# Substitutions in a minibinder against a DUF2835 family protein

The target is a DUF2835 family protein from Pokkaliibacter.

Target sequence: MFRDGQYGLTTFSIAGEDAVNVVEYRFSLNIPQDELMRMYRGQARFLRVRTDSGIVLQLGVDKLRPLVGHSGIQGRFVLRTDMNNGFISLLRE

Starting binder: SDYELRFVVDMVLAETKEEAERKAEEAKREAEKEYPDYEARIEPLDVVVGGKGKYRYSIILYPRPPQ

In silico complex, binder last:
């Protein structure tokens, strides 16, 4: 297959630049505030999540900081990485 | 669509499976020393965001059953 590995890719162009290969992972979170305190005390260093596609992934809890709300972290999220698992963005969907 | 929020206290990465397994056993033992009321387990991963290494394991704490 000419394009192995592209079935999970999203390609887009911005302002006349060439397409960028991005891998997207979608998942739900419902982390109450008291569970977030484990992250602040260093007892949980990573988030381990099963995505909608069944992939088990792990990311450092520092990536969650911008998502913290009044009641913890709730909602649907899209993680975008490059082809080498480099972090691009983690945003509320 | 599910997340598992567990005590993920360490992660090991290596370029060979033998090295990764050795690191994982060491990290498991260190975790159980630090948290003696917990069993540490070694769990594989499909993706580590920002991680470099062909072989990847989590170190996750689980409460021990009461006696």
């Amino acid at each position: 297959m000419f394009r192995d590995g592209q079935y999970g890719l999203t390609t887009f162009s911005i302002a006349g630049e060439d397409a960028v290969n991005v891998v997207e992972y979608r998942f739900s979170l419902n982390i109450p505030q008291d569970e977030l305190m484990r992250m602040y005390r260093g007892q949980a260093r990573f988030l381990r999540v099963r995505t909608d596609s069944g992939i088990v992934l792990q990311l450092g809890v520092d990536k969650l900081r911008p998502l913290v709300g009044h009641s913890g972290i709730q909602g649907r999220f899209v993680l975008r990485t490059d082809m080498n698992n480099g972090f691009i963005s983690l945003l509320r969907e | 669509s599910d997340y598992e929020l567990r005590f993920v206290v360490d992660m090991v990465l290596a370029e060979t499976k033998e090295e990764a397994e050795r690191k994982a056993e060491e990290a498991k033992r260190e975790a159980e020393k630090e948290y003696p009321d917990y069993e540490a387990r070694i769990e594989p991963l499909d993706v580590v965001v920002g991680g470099k290494g062909k072989y990847r394991y989590s170190i996750i704490l689980y409460p021990r059953p009461p006696q």

All structures and changes in binding described here are computational predictions, not measurements.

## Round 1: Glu43→Lys

The binder substitution Glu43→Lys is predicted to be beneficial, and the variant becomes the template. Glutamate in this strand only grazes target Arg48, whereas lysine lies against it, and binder Phe7 gains contact with target Gln43. Since lysine and arginine are both positive, packing is a likelier explanation than charge.

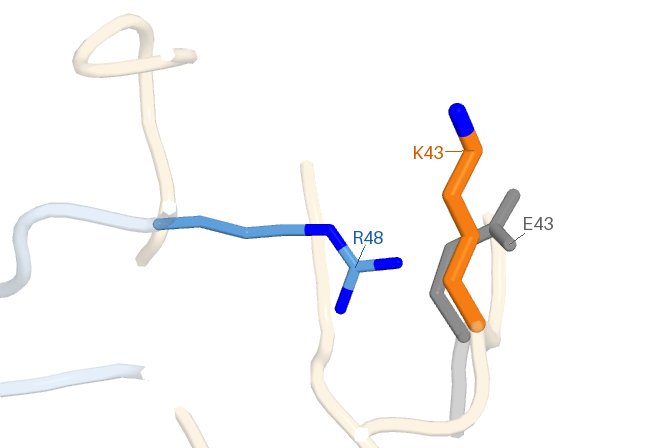
Glu43→Lys beside target Arg48, with the old side chain gray, the new one orange and the target's residues blue. Here and below, any dashes link polar atoms that lie close in one sampled model; only those that persist from model to model count as bonds in the text.

## Round 2: Leu5→Val, Val8→Thr, Asp10→Ser, Lys43→Arg

Together, Leu5→Val, Val8→Thr, Asp10→Ser and Lys43→Arg are predicted to be deleterious. Loop position 5 loses target Ala44, strand position 8 loses its backbone hydrogen bond to target Phe46, and binder Asp2 and Tyr3 lose hydrogen bonds too. The N-terminal segment appears to loosen, though no single substitution can be blamed.

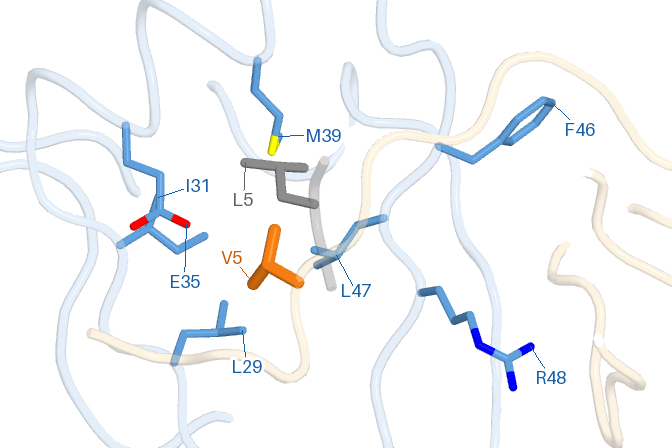
Leu5→Val with nearby target residues, including Ile31 and Leu47.

## Round 3: Lys43→Trp

For Lys43→Trp, the prediction is strongly deleterious. Tryptophan scarcely reaches target Arg48, and binder Ser58 loses its hydrogen bond to that arginine, although binder Glu4 gains a salt bridge with it. A rigid ring may fit here less readily than lysine's flexible chain.

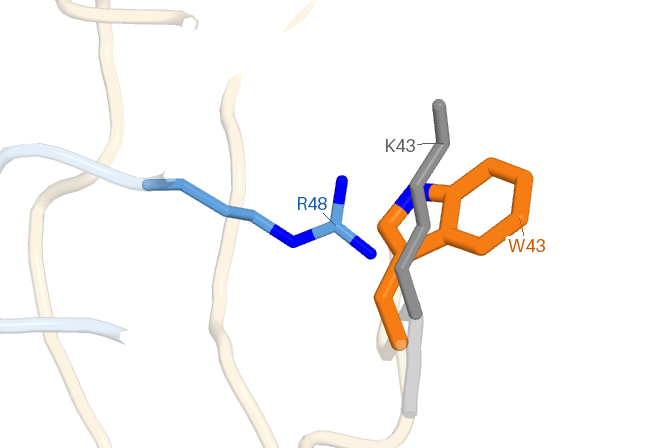
Lys43→Trp beside target Arg48.

## Round 4: Asp2→Tyr, Phe7→Leu, Val47→Ala, Ile60→Val

Combining Asp2→Tyr, Phe7→Leu, Val47→Ala and Ile60→Val is predicted to be strongly deleterious. Alanine at loop position 47 keeps the backbone bonds to target Val56 and Gln58 but gives up valine's packing against target Tyr25 and Leu57. That lost hydrophobic contact plausibly outweighs new contacts at positions 2 and 7, but its effect is not isolated.

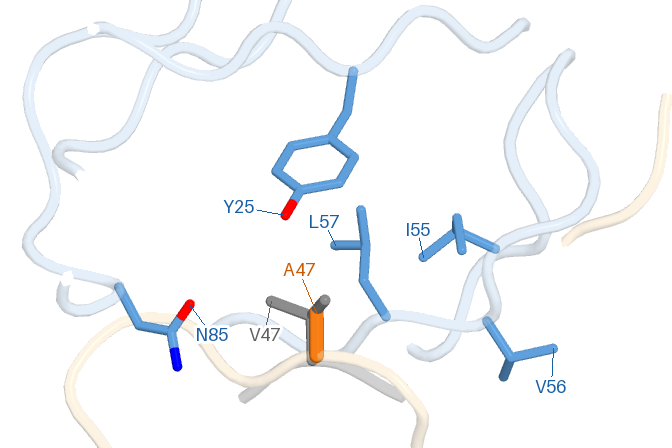
Val47→Ala with target residues including Tyr25, Val56 and Leu57.

## Round 5: Arg6→Val, Phe7→Leu, Leu45→Gly, Lys52→Gly

The set Arg6→Val, Phe7→Leu, Leu45→Gly and Lys52→Gly is predicted to be deleterious. Position 6 loses its salt bridge to target Glu35 and takes over Val8's backbone bonds to target Arg45 and Phe46, suggesting that the binder strand slips. Glycine at 45 also forfeits leucine's contact with target Gln58.

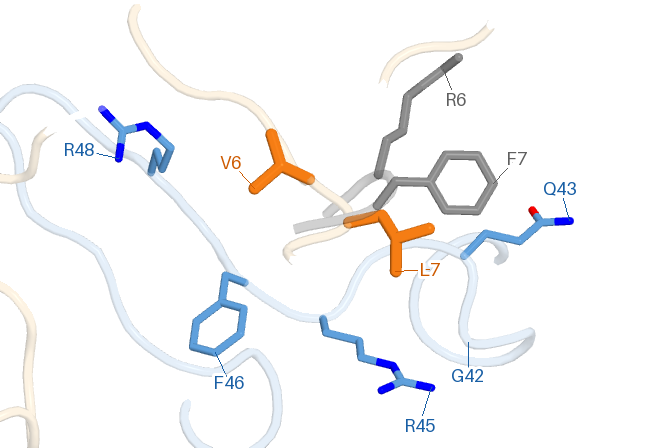
Arg6→Val and Phe7→Leu near target Gln43, Arg45, Phe46 and Arg48, with the old binder laid onto the new pose.

## Round 6: Val49→Ala

Val49→Ala is predicted to be strongly deleterious. In the template, this loop valine bonds through its backbone to target Gln58 and rests against target Leu59 and Phe87. With alanine, the binder cannot be placed reliably, probably because a methyl group covers too little of that hydrophobic patch.

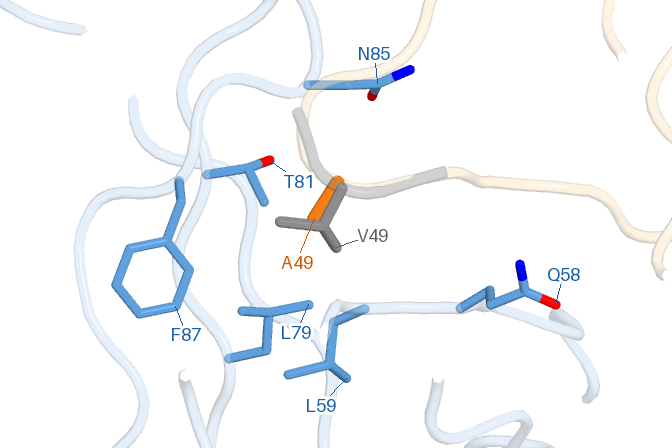
Val49→Ala with target residues including Gln58, Leu59 and Phe87.

## Round 7: Gly50→Ala

With Gly50→Ala, the predicted effect is strongly deleterious. The loop's backbone bond to target Asn85 survives, while farther away binder Val8 loses its bond to target Phe46 and binder Glu4 pairs with target Arg48. The local contacts do not explain the penalty; the loop may need a conformation that favors glycine.

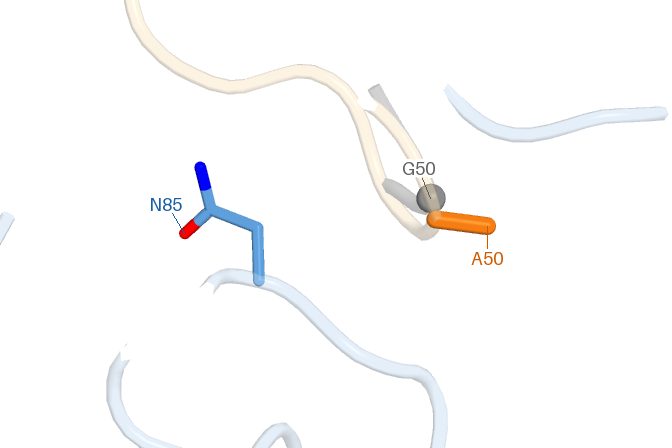
Gly50→Ala beside target Asn85.

## Round 8: Tyr3→Thr, Val9→Ile, Asp10→Glu, Val47→Ile

Jointly, Tyr3→Thr, Val9→Ile, Asp10→Glu and Val47→Ile are predicted to be deleterious. Threonine bonds to the backbone of target Ser28 but lacks tyrosine's broad contact with target Leu29, Asn30, Ile31, Leu47 and Val49. Binder Ile47 exchanges target Tyr25 for Asn85. These changes may outweigh the new salt bridge from binder Glu10 to target Arg45.

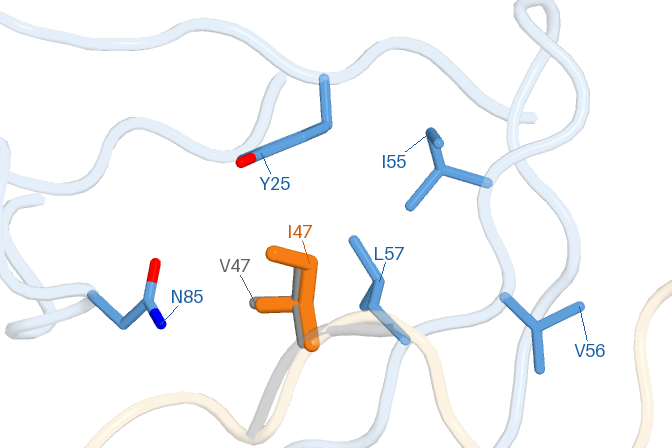
Val47→Ile with target residues including Tyr25, Leu57 and Asn85.

## Round 9: Asp46→Arg

The model predicts Asp46→Arg to be strongly deleterious. The loop aspartate sits against target Ile55 and Val56, and both its main chain and side chain bond to the Val56 backbone. Arginine yields no dependable placement, perhaps because a long hydrogen-bond donor cannot replace a short acceptor.

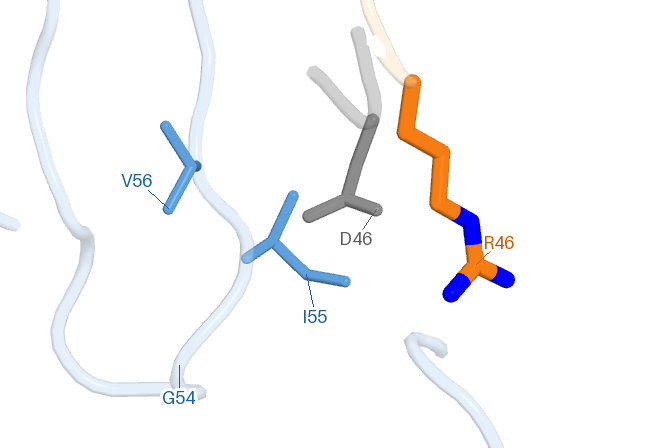
Asp46→Arg beside target Gly54, Ile55 and Val56.

## Round 10: Val49→Asn

Val49→Asn is predicted to be strongly deleterious. As with alanine, the binding arrangement becomes uncertain. Asparagine is close to valine in size but polar, so the two variants suggest that target Leu59 and Phe87 need both bulk and hydrophobicity from this position.

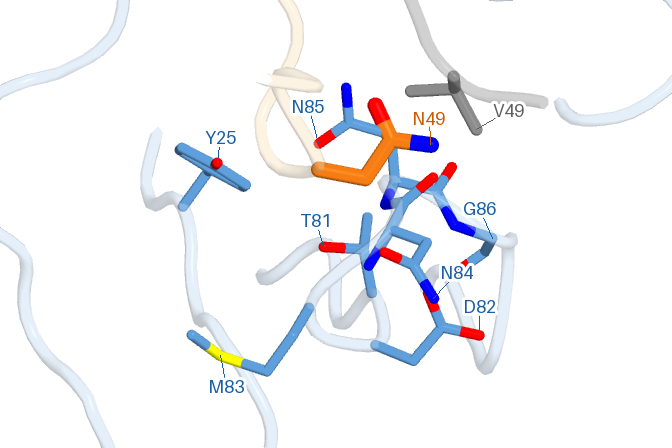
Val49→Asn near target Tyr25, Thr81 and Asn85, with the variant laid onto the earlier design's pose.

## Round 11: Met11→Gln

For Met11→Gln, the prediction is beneficial, and glutamine joins the template. This strand position retains methionine's contact with target Phe46 and adds a hydrogen bond to target Gln58. A side chain of similar length with a polar tip seems to suit both neighbors.

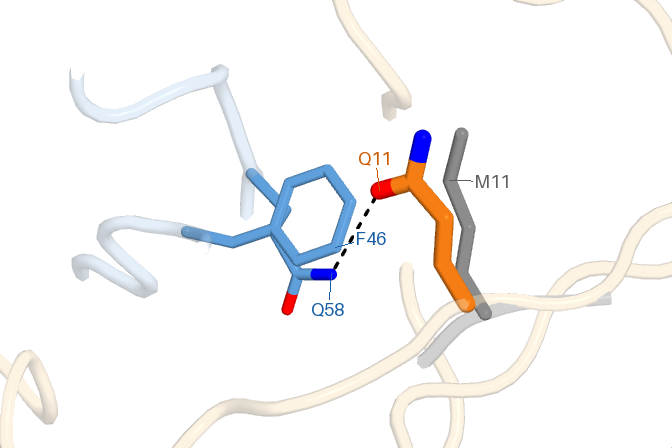
Met11→Gln beside target Phe46 and Gln58.

## Round 12: Tyr3→Phe

Tyr3→Phe is predicted to be strongly deleterious, leaving the binder's position unresolved. The template's tyrosine lies among target Leu29, Ile31, Leu47 and Val49 and bonds to the backbone of target Asn30. Phenylalanine lacks only the hydroxyl, implying that this group helps anchor the loop in this template.

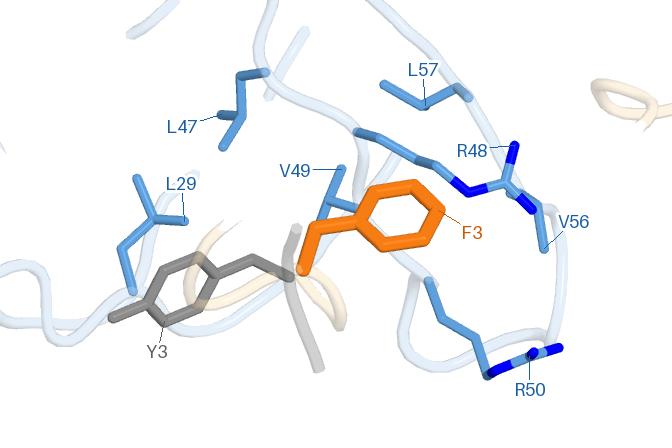
Tyr3→Phe near target Leu29, Leu47 and Val49, with the variant laid onto the earlier design's pose.

## Round 13: Glu4→Pro, Leu5→His, Tyr35→Glu, Val48→Ala

Together, Glu4→Pro, Leu5→His, Tyr35→Glu and Val48→Ala are predicted to be beneficial, and all enter the template. Position 4 gives up its backbone bond and salt bridge to target Arg48, and position 5 leaves target Ile31, Ala44 and Leu47. Binder Phe7 now occupies that patch, while binder Arg6 bonds to the target's Asn30 backbone and forms a salt bridge with target Glu35.

The binder's own Glu35 gains contact with target Gln43, and the light contacts at position 48 are unchanged. The benefit may come from reseating the N-terminal segment, but no one substitution can be credited.

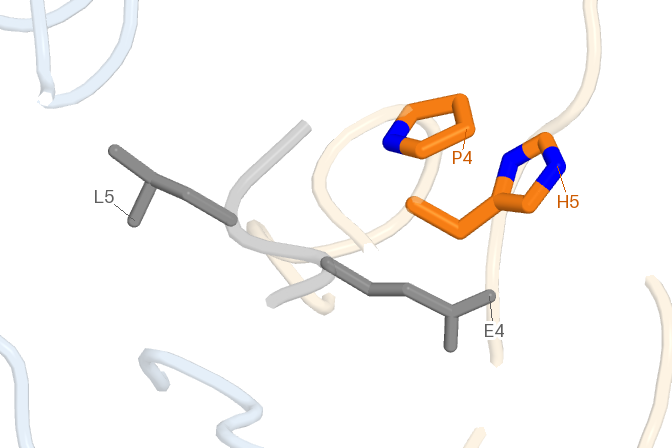
Leu5→His and Glu4→Pro, with the old binder laid onto the new pose and no target residue close enough to draw.

## Round 14: Phe7→Val

The substitution Phe7→Val is predicted to be strongly deleterious. The template's ring contacts target Ile31, Glu35, Met39, Ala44 and Leu47, whereas the valine variant has no trustworthy placement. Valine is probably too small to span this largely hydrophobic site.

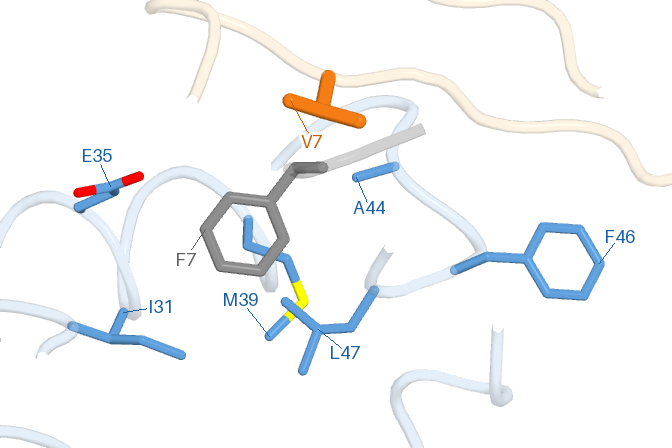
Phe7→Val near target Ile31, Met39, Ala44 and Leu47, with the variant laid onto the earlier design's pose.

## Round 15: Phe7→Tyr, Val8→Leu, Glu35→Arg, Ser58→Ala

In combination, Phe7→Tyr, Val8→Leu, Glu35→Arg and Ser58→Ala are predicted to be strongly deleterious, and the complex becomes uncertain. Tyrosine brings a hydroxyl to the hydrophobic site, leucine enlarges the residue against target Phe46, and arginine reverses the charge beside target Gln43. Alanine cannot make serine's hydrogen bonds to target Arg48 and Gln58. Any of these could contribute.

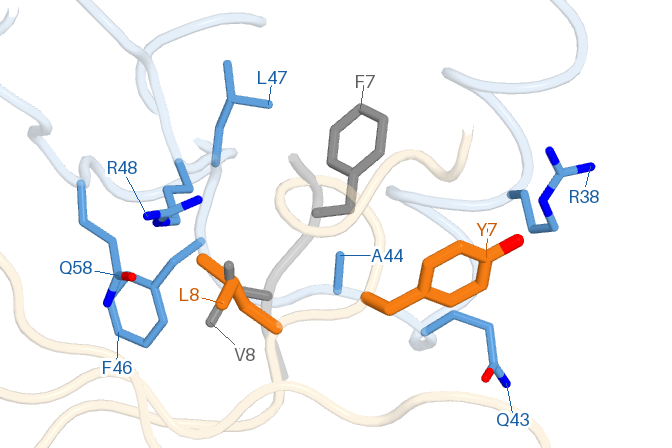
Val8→Leu and Phe7→Tyr with target residues including Ala44, Phe46, Leu47 and Arg48.

## Round 16: Arg6→Val

On its own, Arg6→Val is predicted to be strongly deleterious. The loop arginine bonds to the backbones of target Asn30 and Arg48, lies against target Ile31 and Leu47, and pairs with target Glu35. With valine, the binder shifts and this position only brushes target Phe46, Leu47 and Arg48. Arginine's reach and charge both appear to matter.

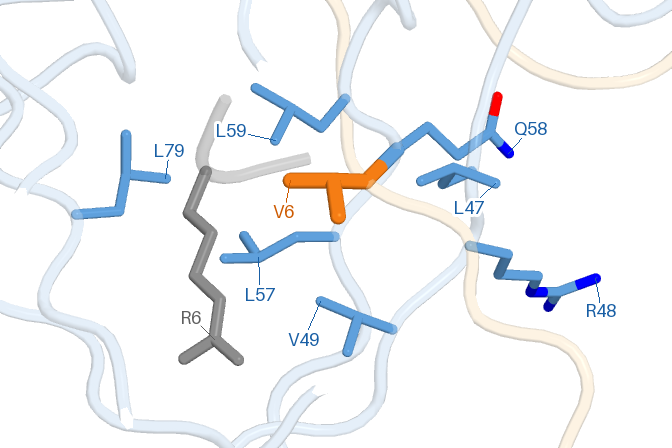
Arg6→Val near target Leu47, Arg48 and Gln58, with the old binder laid onto the new pose.

## What the target favors in a binder

The best design is the round 13 template, carrying Glu4→Pro, Leu5→His, Met11→Gln, Tyr35→Glu, Glu43→Lys and Val48→Ala. It is predicted to bind far better than the starting binder, with a confidently modelled interface.

Final binder: SDYPHRFVVDQVLAETKEEAERKAEEAKREAEKEEPDYEARIKPLDVAVGGKGKYRYSIILYPRPPQ

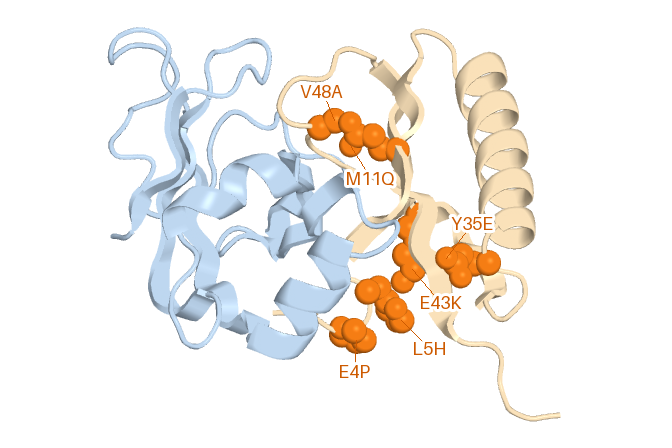
The whole final complex, with the target pale blue, the binder pale orange and side chains that differ from the start as orange spheres.

The predictions favor two binder segments that pair with target strands through backbone hydrogen bonds. In the first, position 6 needs a long, positive side chain reaching target Glu35, and position 7 a large hydrophobic one between target Ile31, Met39 and Leu47. Binder Val8 pairs with target Arg45 and Phe46, while glutamine at 11 suits target Phe46 and Gln58.

In the second segment, the predictions favor aspartate at 46 against the target's Val56 backbone, valine at 49 against target Leu59 and Phe87, and glycine at 50 beside target Asn85. Binder Val47 covers target Tyr25 and Leu57, though it is varied only alongside other substitutions. Outside this segment, lysine is favored at 43 over glutamate or tryptophan.

The predictions disfavor shrinking positions 6, 7 or 49, making 49 polar, placing arginine at 46 and adding a side chain at 50. Preferences near the N-terminus may depend on how it sits: Tyr3 appears important before round 13, yet is not among the main contacts of the final interface.